Substitutions in an antibody Fv designed against CopZ

The target was the copper chaperone CopZ from Desulfuribacillus: MDTNTIKVEGMSCGHCKMSIESALTSLEGVNSAVVNLSNKTVEITFNKNVVNLDKIKEVVEDQGFDVYL

The starting Fv, numbered sequentially along each chain, was: VH: EVQLLESGGGVVQPGGSLRLSCAASGFTFKFSEMNWVRQAPGRGLEWVSAIYNGGRYIYYADSVKGRFTISRDNSKNTLYLQMNSLRAEDTAVYYCAKFGVTMLEDGTYVYEDYWGQGTLVTVSS VL: DIVMTQSPLSLPVTPGEPASISCRSSQSLVDNNGDTFLDWYLQKPGQSPQLLIYLVSNRASGVPDRFSGSGSGTDFTLKISRVEAEDVGVYYCMQDLQMPLTFGQGTRLEIK

Modelled complex:
Amino acid sequence: MDTNTIKVEGMSCGHCKMSIESALTSLEGVNSAVVNLSNKTVEITFNKNVVNLDKIKEVVEDQGFDVYL
Amino acid sequence: EVQLLESGGGVVQPGGSLRLSCAASGFTFKFSEMNWVRQAPGRGLEWVSAIYNGGRYIYYADSVKGRFTISRDNSKNTLYLQMNSLRAEDTAVYYCAKFGVTMLEDGTYVYEDYWGQGTLVTVSS
Amino acid sequence: DIVMTQSPLSLPVTPGEPASISCRSSQSLVDNNGDTFLDWYLQKPGQSPQLLIYLVSNRASGVPDRFSGSGSGTDFTLKISRVEAEDVGVYYCMQDLQMPLTFGQGTRLEIK
């Protein structure tokens, strides 16, 4: 399991946080996703043999937010 | 100083249309989810619609779905609400609002809400 | 939809005395990571709403310490330790856990 923190802009409220966390934890290979609204970050724990950061970025951007790796 | 300034309100007959605008300044608009909230005279607050910073994700209250269209122009720091098929129950002051954590122009983050002064929409025959 | 219910809806208060406003949600406002998305607003006469308390208990910038928020899960309370004349207006709770965002009906605080 790898843990990475990514910078995500546009997350301002609880519903954004819930949407992102739910979308990420629905991905096969993602164990957890924790949004920090104050820092505009998402900390993801995932199995790198199943999912990669490019897919994680794609999922978050599909929710309408900007990811900076 | 953060500012949200609504415009475009007025008097319209049932079935008519109006387009509201909200000019934003003092924060990083393109990184902000934006909302419309309305308040009928003498009544409480009702959330109407939200649009995420990329413009892809859009949400409506059931009472306005199919009649109202929210949009944004990040190059002009402007939020819009196109209101069609207006009904008497749409009569309200319409507020432009930013909730939650906001990136100010100096790059700092604050947990503050911002509301405009509101623009009055009156739907009457 | 999460229904937000406030009580009382009208709250006459003698200046200098405490006030308490209750807000209940139809379902938990706690997210998957333990954060609770309940905010309080004050709308003074003739003004736009302004944030008082965010995330249950945090005072917004410039809000006096006589305002406090508490609660958990579905039951929340806003307290004013000593009401002043400038506190008159309508108080709203709002949930920001999920769409649609929803407000309580409002509590009108008046000086009697």

All structures and binding changes described here were predicted by computation, and none was observed experimentally.

Heavy F99L and Y109E were evaluated together, and their predicted effect on binding was neutral. Heavy Tyr109 had hydrogen-bonded to target Glu9 and rested against Lys40, while heavy Phe99 had only grazed target Ser12. Neither replacement made a lasting contact. A new hydrogen bond from light Asn32 to target Lys17 may have offset some of the loss. The starting design remained the baseline.

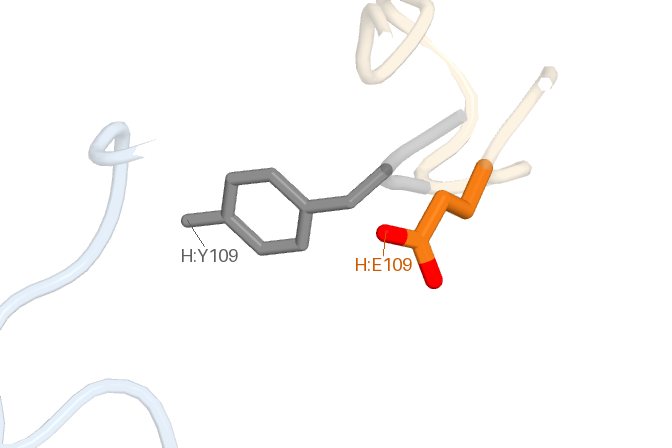
Heavy Y109E, with the old binder overlaid on the new pose, the old side chain gray, the new orange, and no target residue (blue in other close-ups) near enough to draw. These views use one predicted model apiece and draw its polar contacts as dashes; the text goes by what most predictions agree on, which may be fewer bonds.

For the variant combining heavy F31M and Y57T with light L97I, predicted affinity improved. Heavy Met31 stayed against target Glu9 and added a backbone hydrogen bond with Gly10. Heavy Thr57 bonded to the backbone of target Gln63 but lacked the tyrosine's packing, and light Ile97 touched target Met18 less than leucine had. Heavy Lys98 and Val101 also gained hydrogen bonds to target Ser12. The added bonding may explain the gain, although no single substitution could be credited. All three entered the baseline.

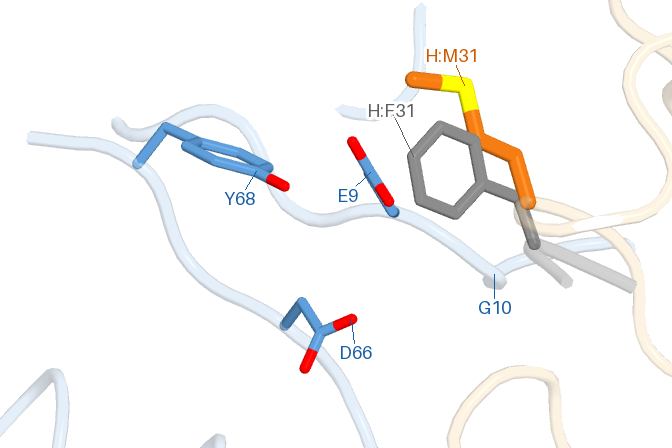
Heavy F31M with target Glu9, Gly10, Asp66 and Tyr68.

When light D31G was modelled, the complex was stabilized. The aspartate had formed a salt bridge with target Lys17 but also lay near the negatively charged Glu21. Glycine merely brushed target Met18, while neighboring light Asn32 now packed against that methionine and hydrogen-bonded to Glu21. Relief of repulsion and the neighbor's new contacts probably outweighed the lost salt bridge. The substitution was kept.

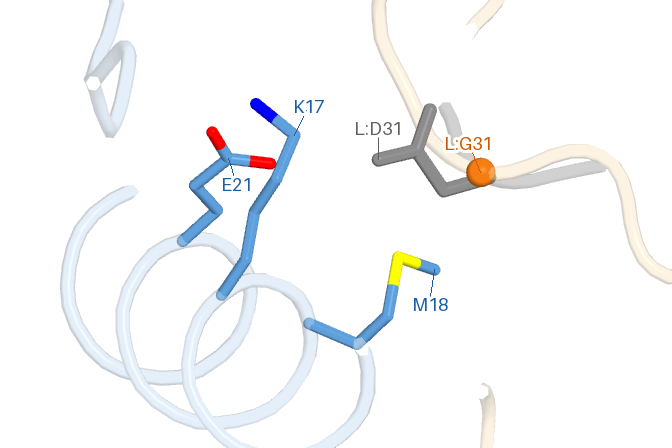
Light D31G with target Lys17, Met18 and Glu21.

The variant carrying heavy Y52L and light D35Y was predicted to bind far more loosely than the baseline. Heavy Tyr52, in CDR-H2, had hydrogen-bonded to target His15 and lain across His15, Cys16, Gly64 and Phe65, whereas light Asp35 had made no consistent contact. The variant could not be placed reliably on the target, and the loss could not be traced to either substitution. Both were discarded.

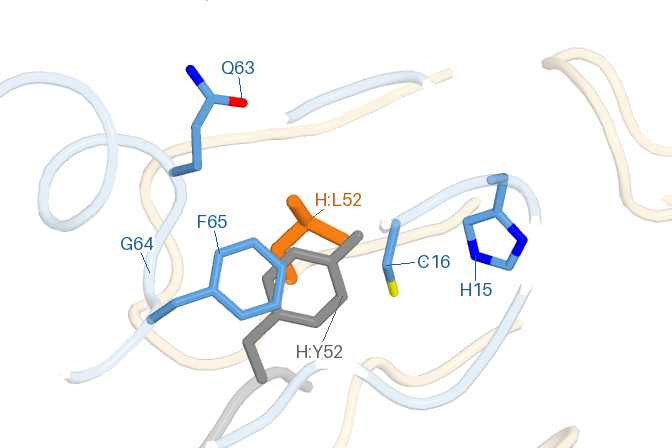
Heavy Y52L with target His15, Cys16, Gln63, Gly64 and Phe65.

Light M99Q was evaluated alone, and the prediction was unfavorable. This CDR-L3 methionine had packed against target His15. The variant's binding geometry was uncertain, but a polar amide plausibly suited the histidine ring less well than a nonpolar thioether. Methionine was retained.

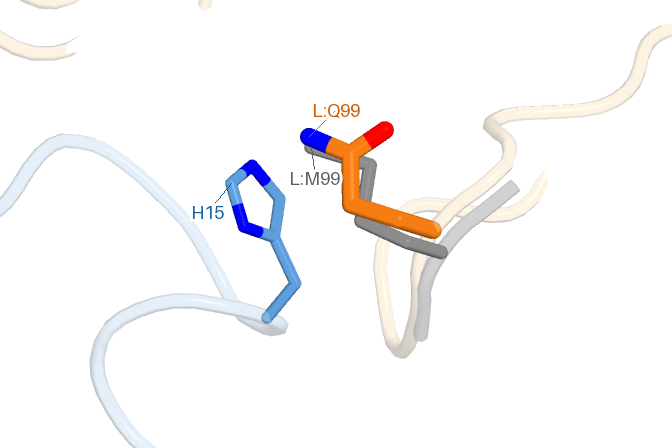
Light M99Q with target His15.

With heavy T102E and Y111W, both in CDR-H3, computed affinity rose. Position 102 had no persistent contact before or after, and heavy Trp111, unlike the tyrosine, just reached target Ser12. Heavy Phe99 gained a backbone hydrogen bond to that serine, and heavy Tyr109 gained packing against target Ser38, but the hydrogen bonds recently acquired by heavy Met31, Lys98 and Val101 disappeared. This exchange did not clearly explain the improvement. Both substitutions were carried forward.

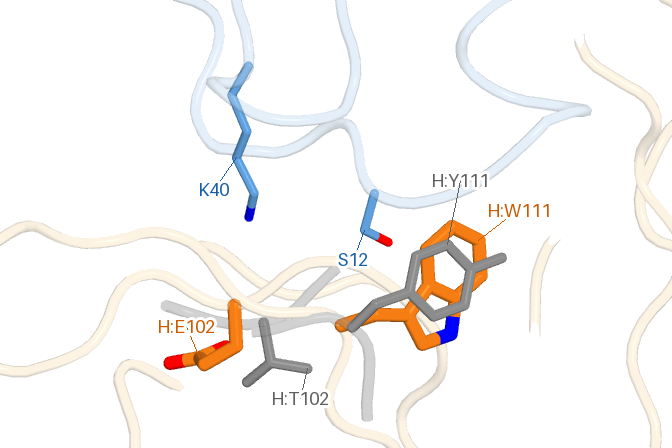
Heavy Y111W and T102E with target Ser12 and Lys40.

When heavy T57N was modelled, the complex was destabilized. Asparagine preserved the hydrogen bond to the backbone of target Gln63 and added packing against that residue, but adjacent heavy Arg56 lost its salt bridge with target Asp66. The cost to the neighbor may have exceeded the local gain, and the baseline was unchanged.

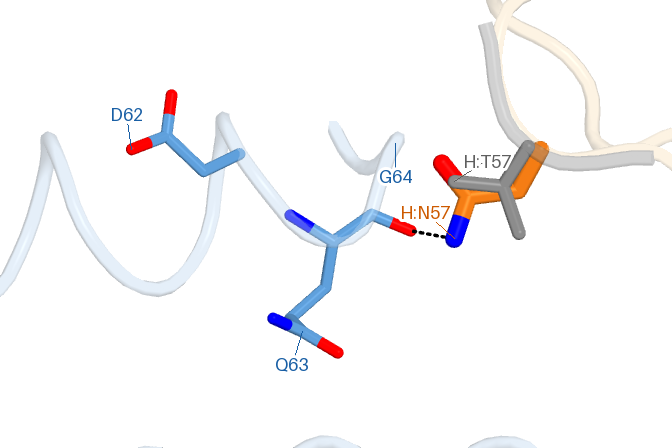
Heavy T57N with target Asp62, Gln63 and Gly64.

The heavy M31H variant was expected to bind about as well as the baseline. Like methionine, histidine at this CDR-H1 position lay against target Glu9. It also restored the backbone hydrogen bond with target Gly10, which suggested that this bond was not decisive by itself. Methionine stayed.

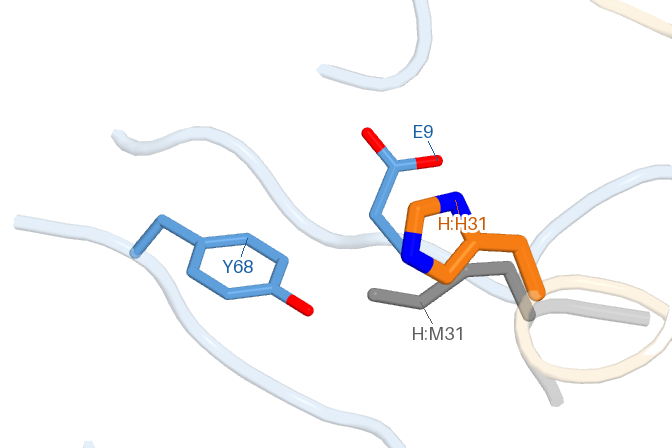
Heavy M31H with target Glu9 and Tyr68.

Heavy E102V and Y109T were assessed as a pair, and their computed effect was unfavorable. Neither residue at position 102 engaged the target steadily. Heavy Tyr109 had hydrogen-bonded to target Lys7 and Glu9 and stretched along Ser38, Asn39 and Lys40, a wider footprint than it had when Y109E was tolerated. Threonine managed only a bond to the Ser38 backbone and packing against Lys40, and heavy Val101 lost its hold on that lysine. The shorter side chain probably could not span this patch, though its effect was not isolated. Neither substitution was kept.

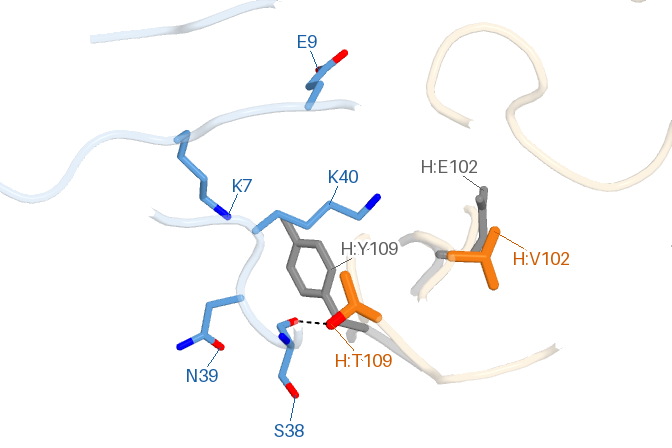
Heavy Y109T and E102V with target Lys7, Glu9, Ser38, Asn39 and Lys40.

For heavy Y52P combined with T57N, predicted affinity improved. Proline reduced the tyrosine's broad footprint to target Gly64 alone. Heavy Asn57 again engaged target Gln63, and heavy Arg56 again lost its salt bridge with target Asp66. Because T57N alone had been unfavorable on the same baseline, the gain pointed to proline, by itself or together with asparagine. The contacts did not explain it, although proline may have stiffened CDR-H2 in a suitable shape. Both substitutions joined the baseline.

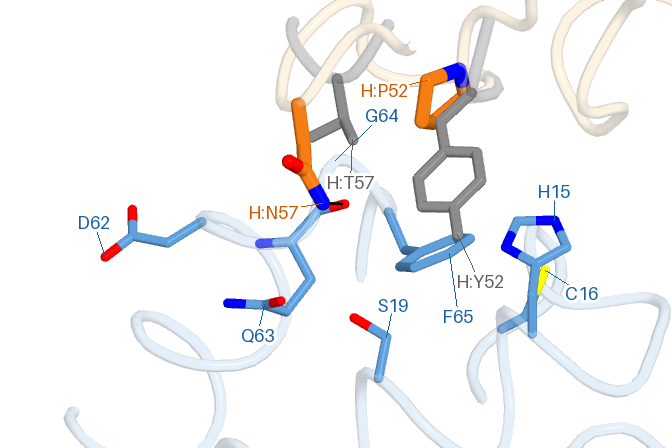
Heavy Y52P and T57N with target His15, Cys16, Gln63, Gly64 and Phe65.

When heavy N53D and G55D were modelled with light I97R, the complex was strongly destabilized. Heavy Asn53 had only skimmed the target; aspartate packed against target Gly10 and bonded to its backbone, but sat close to Asp66. Heavy Asp55 lost the glycine's faint contact with target Gly64, while light Arg97 still lay against target Met18. Charge repulsion was a plausible cause, though not separable from the other changes. All three were dropped.

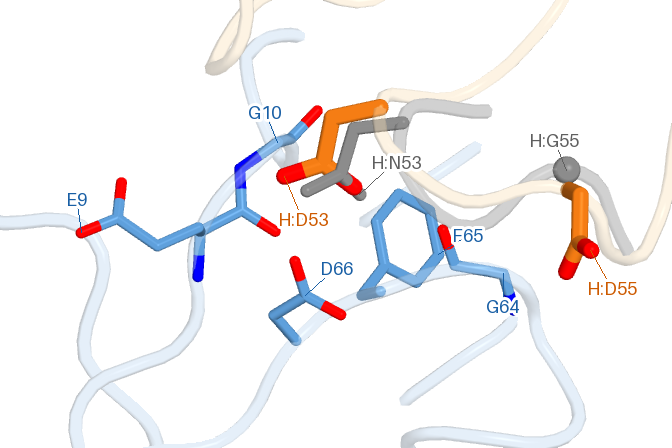
Heavy N53D and G55D with target Glu9, Gly10, Gly64, Phe65 and Asp66.

The variant with heavy E33R, P52I and Y109I was predicted to bind far more weakly than the baseline. It replaced the glutamate that hydrogen-bonded to target His15, the proline against target Gly64 and the broadly engaged tyrosine of CDR-H3. No dependable binding geometry emerged, and the loss could not be apportioned among the substitutions. None was adopted.

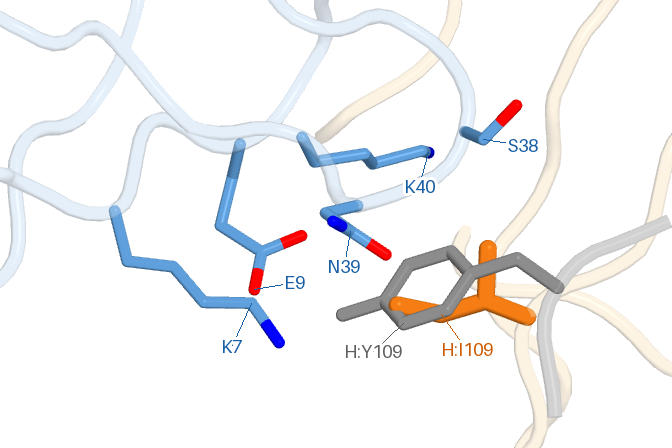
Heavy Y109I with target Lys7, Glu9, Ser38, Asn39 and Lys40.

Heavy R56Y was evaluated, and its predicted effect was unfavorable. Arginine had formed a salt bridge with target Asp62, whereas tyrosine made only glancing contacts from Glu61 to Gly64. A neutral ring apparently could not replace a positive charge beside this acidic stretch. Arginine was retained.

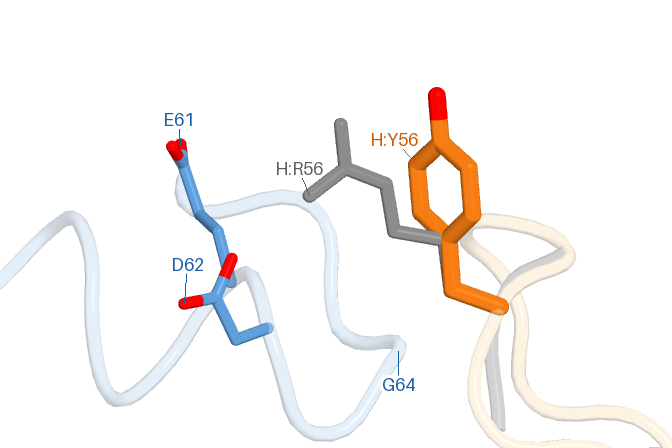
Heavy R56Y with target Glu61, Asp62 and Gly64.

With heavy N53F and M103E, computed affinity declined sharply. Phenylalanine replaced the asparagine's slight contacts with packing against target Glu9, Gly10, Phe65 and Asp66. However, heavy Glu103 put a like charge near target Glu9, which methionine had only brushed. Heavy Val101 also lost target Lys40, and heavy Met31 lost target Tyr68. Repulsion, displacement by the bulky ring, or both may have been responsible. The pair was discarded.

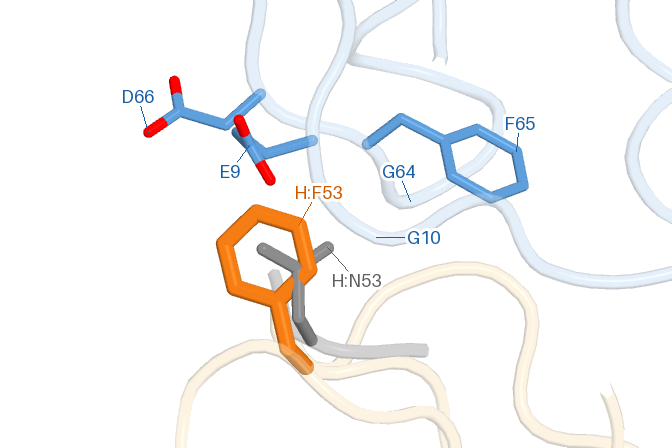
Heavy N53F with target Glu9, Gly10, Gly64, Phe65 and Asp66.

When heavy G54N was modelled with light F37I and I97F, the complex was destabilized. Heavy Asn54 kept the glycine's backbone bond with target Gly64 and added bonds to the Glu61 and Gly64 backbones. Light Ile37 kept target Gly14 but exchanged Lys17 and Leu37 for Met18, which light Phe97 still contacted. Heavy Tyr109 also lost its bond to target Glu9. Such losses may have outweighed the new bonds, and the baseline stood.

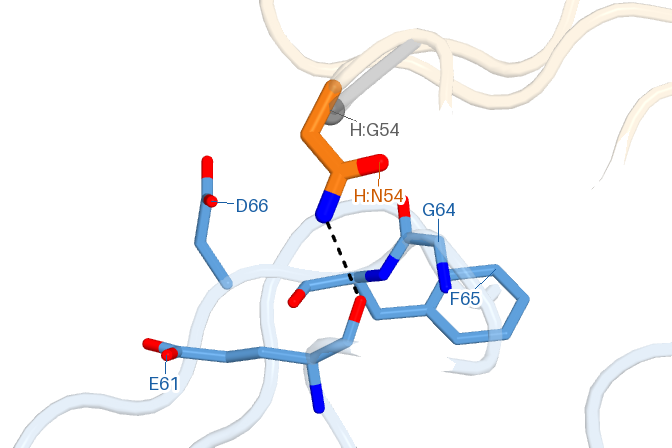
Heavy G54N with target Glu61, Gly64, Phe65 and Asp66.

The best design carried heavy F31M, Y52P, Y57N, T102E and Y111W with light D31G and L97I. It was predicted to bind far better than the start, with moderate confidence in its interface. Its sequence was: VH: EVQLLESGGGVVQPGGSLRLSCAASGFTFKMSEMNWVRQAPGRGLEWVSAIPNGGRNIYYADSVKGRFTISRDNSKNTLYLQMNSLRAEDTAVYYCAKFGVEMLEDGTYVWEDYWGQGTLVTVSS VL: DIVMTQSPLSLPVTPGEPASISCRSSQSLVGNNGDTFLDWYLQKPGQSPQLLIYLVSNRASGVPDRFSGSGSGTDFTLKISRVEAEDVGVYYCMQDIQMPLTFGQGTRLEIK

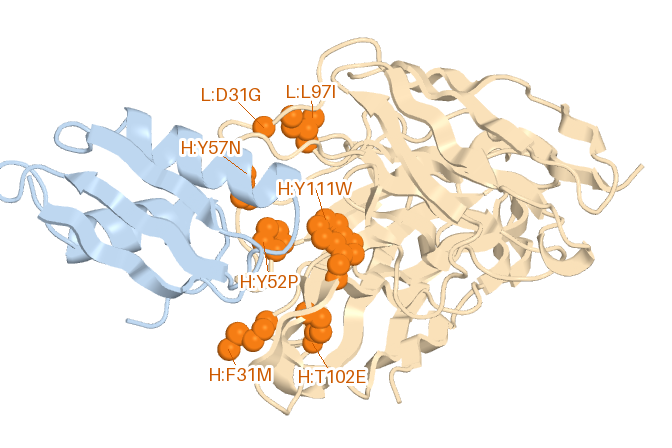
The final complex, with the target pale blue, the binder pale orange and side chains that differ from the start as orange spheres.

Overall, the predictions favored a binder that surrounded target Ser12 to Met18, using backbone hydrogen bonds from heavy Val101 and light Asp96, a hydrogen bond from heavy Glu33, and nonpolar packing from heavy Trp111 and light Phe37, Ile97 and Met99. On the flanks, they favored positive heavy Arg56 beside target Asp62, heavy Pro52 paired with Asn57 near target Gln63 and Gly64, and probably the long reach of heavy Tyr109 between target Glu9 and Lys40. Heavy position 31 accepted methionine or histidine. The predictions disfavored glutamine at light 99 and acidic side chains near the target's own, most clearly at light 31 and possibly at heavy 53 and 103. Added contacts did not reliably help when established ones were lost elsewhere.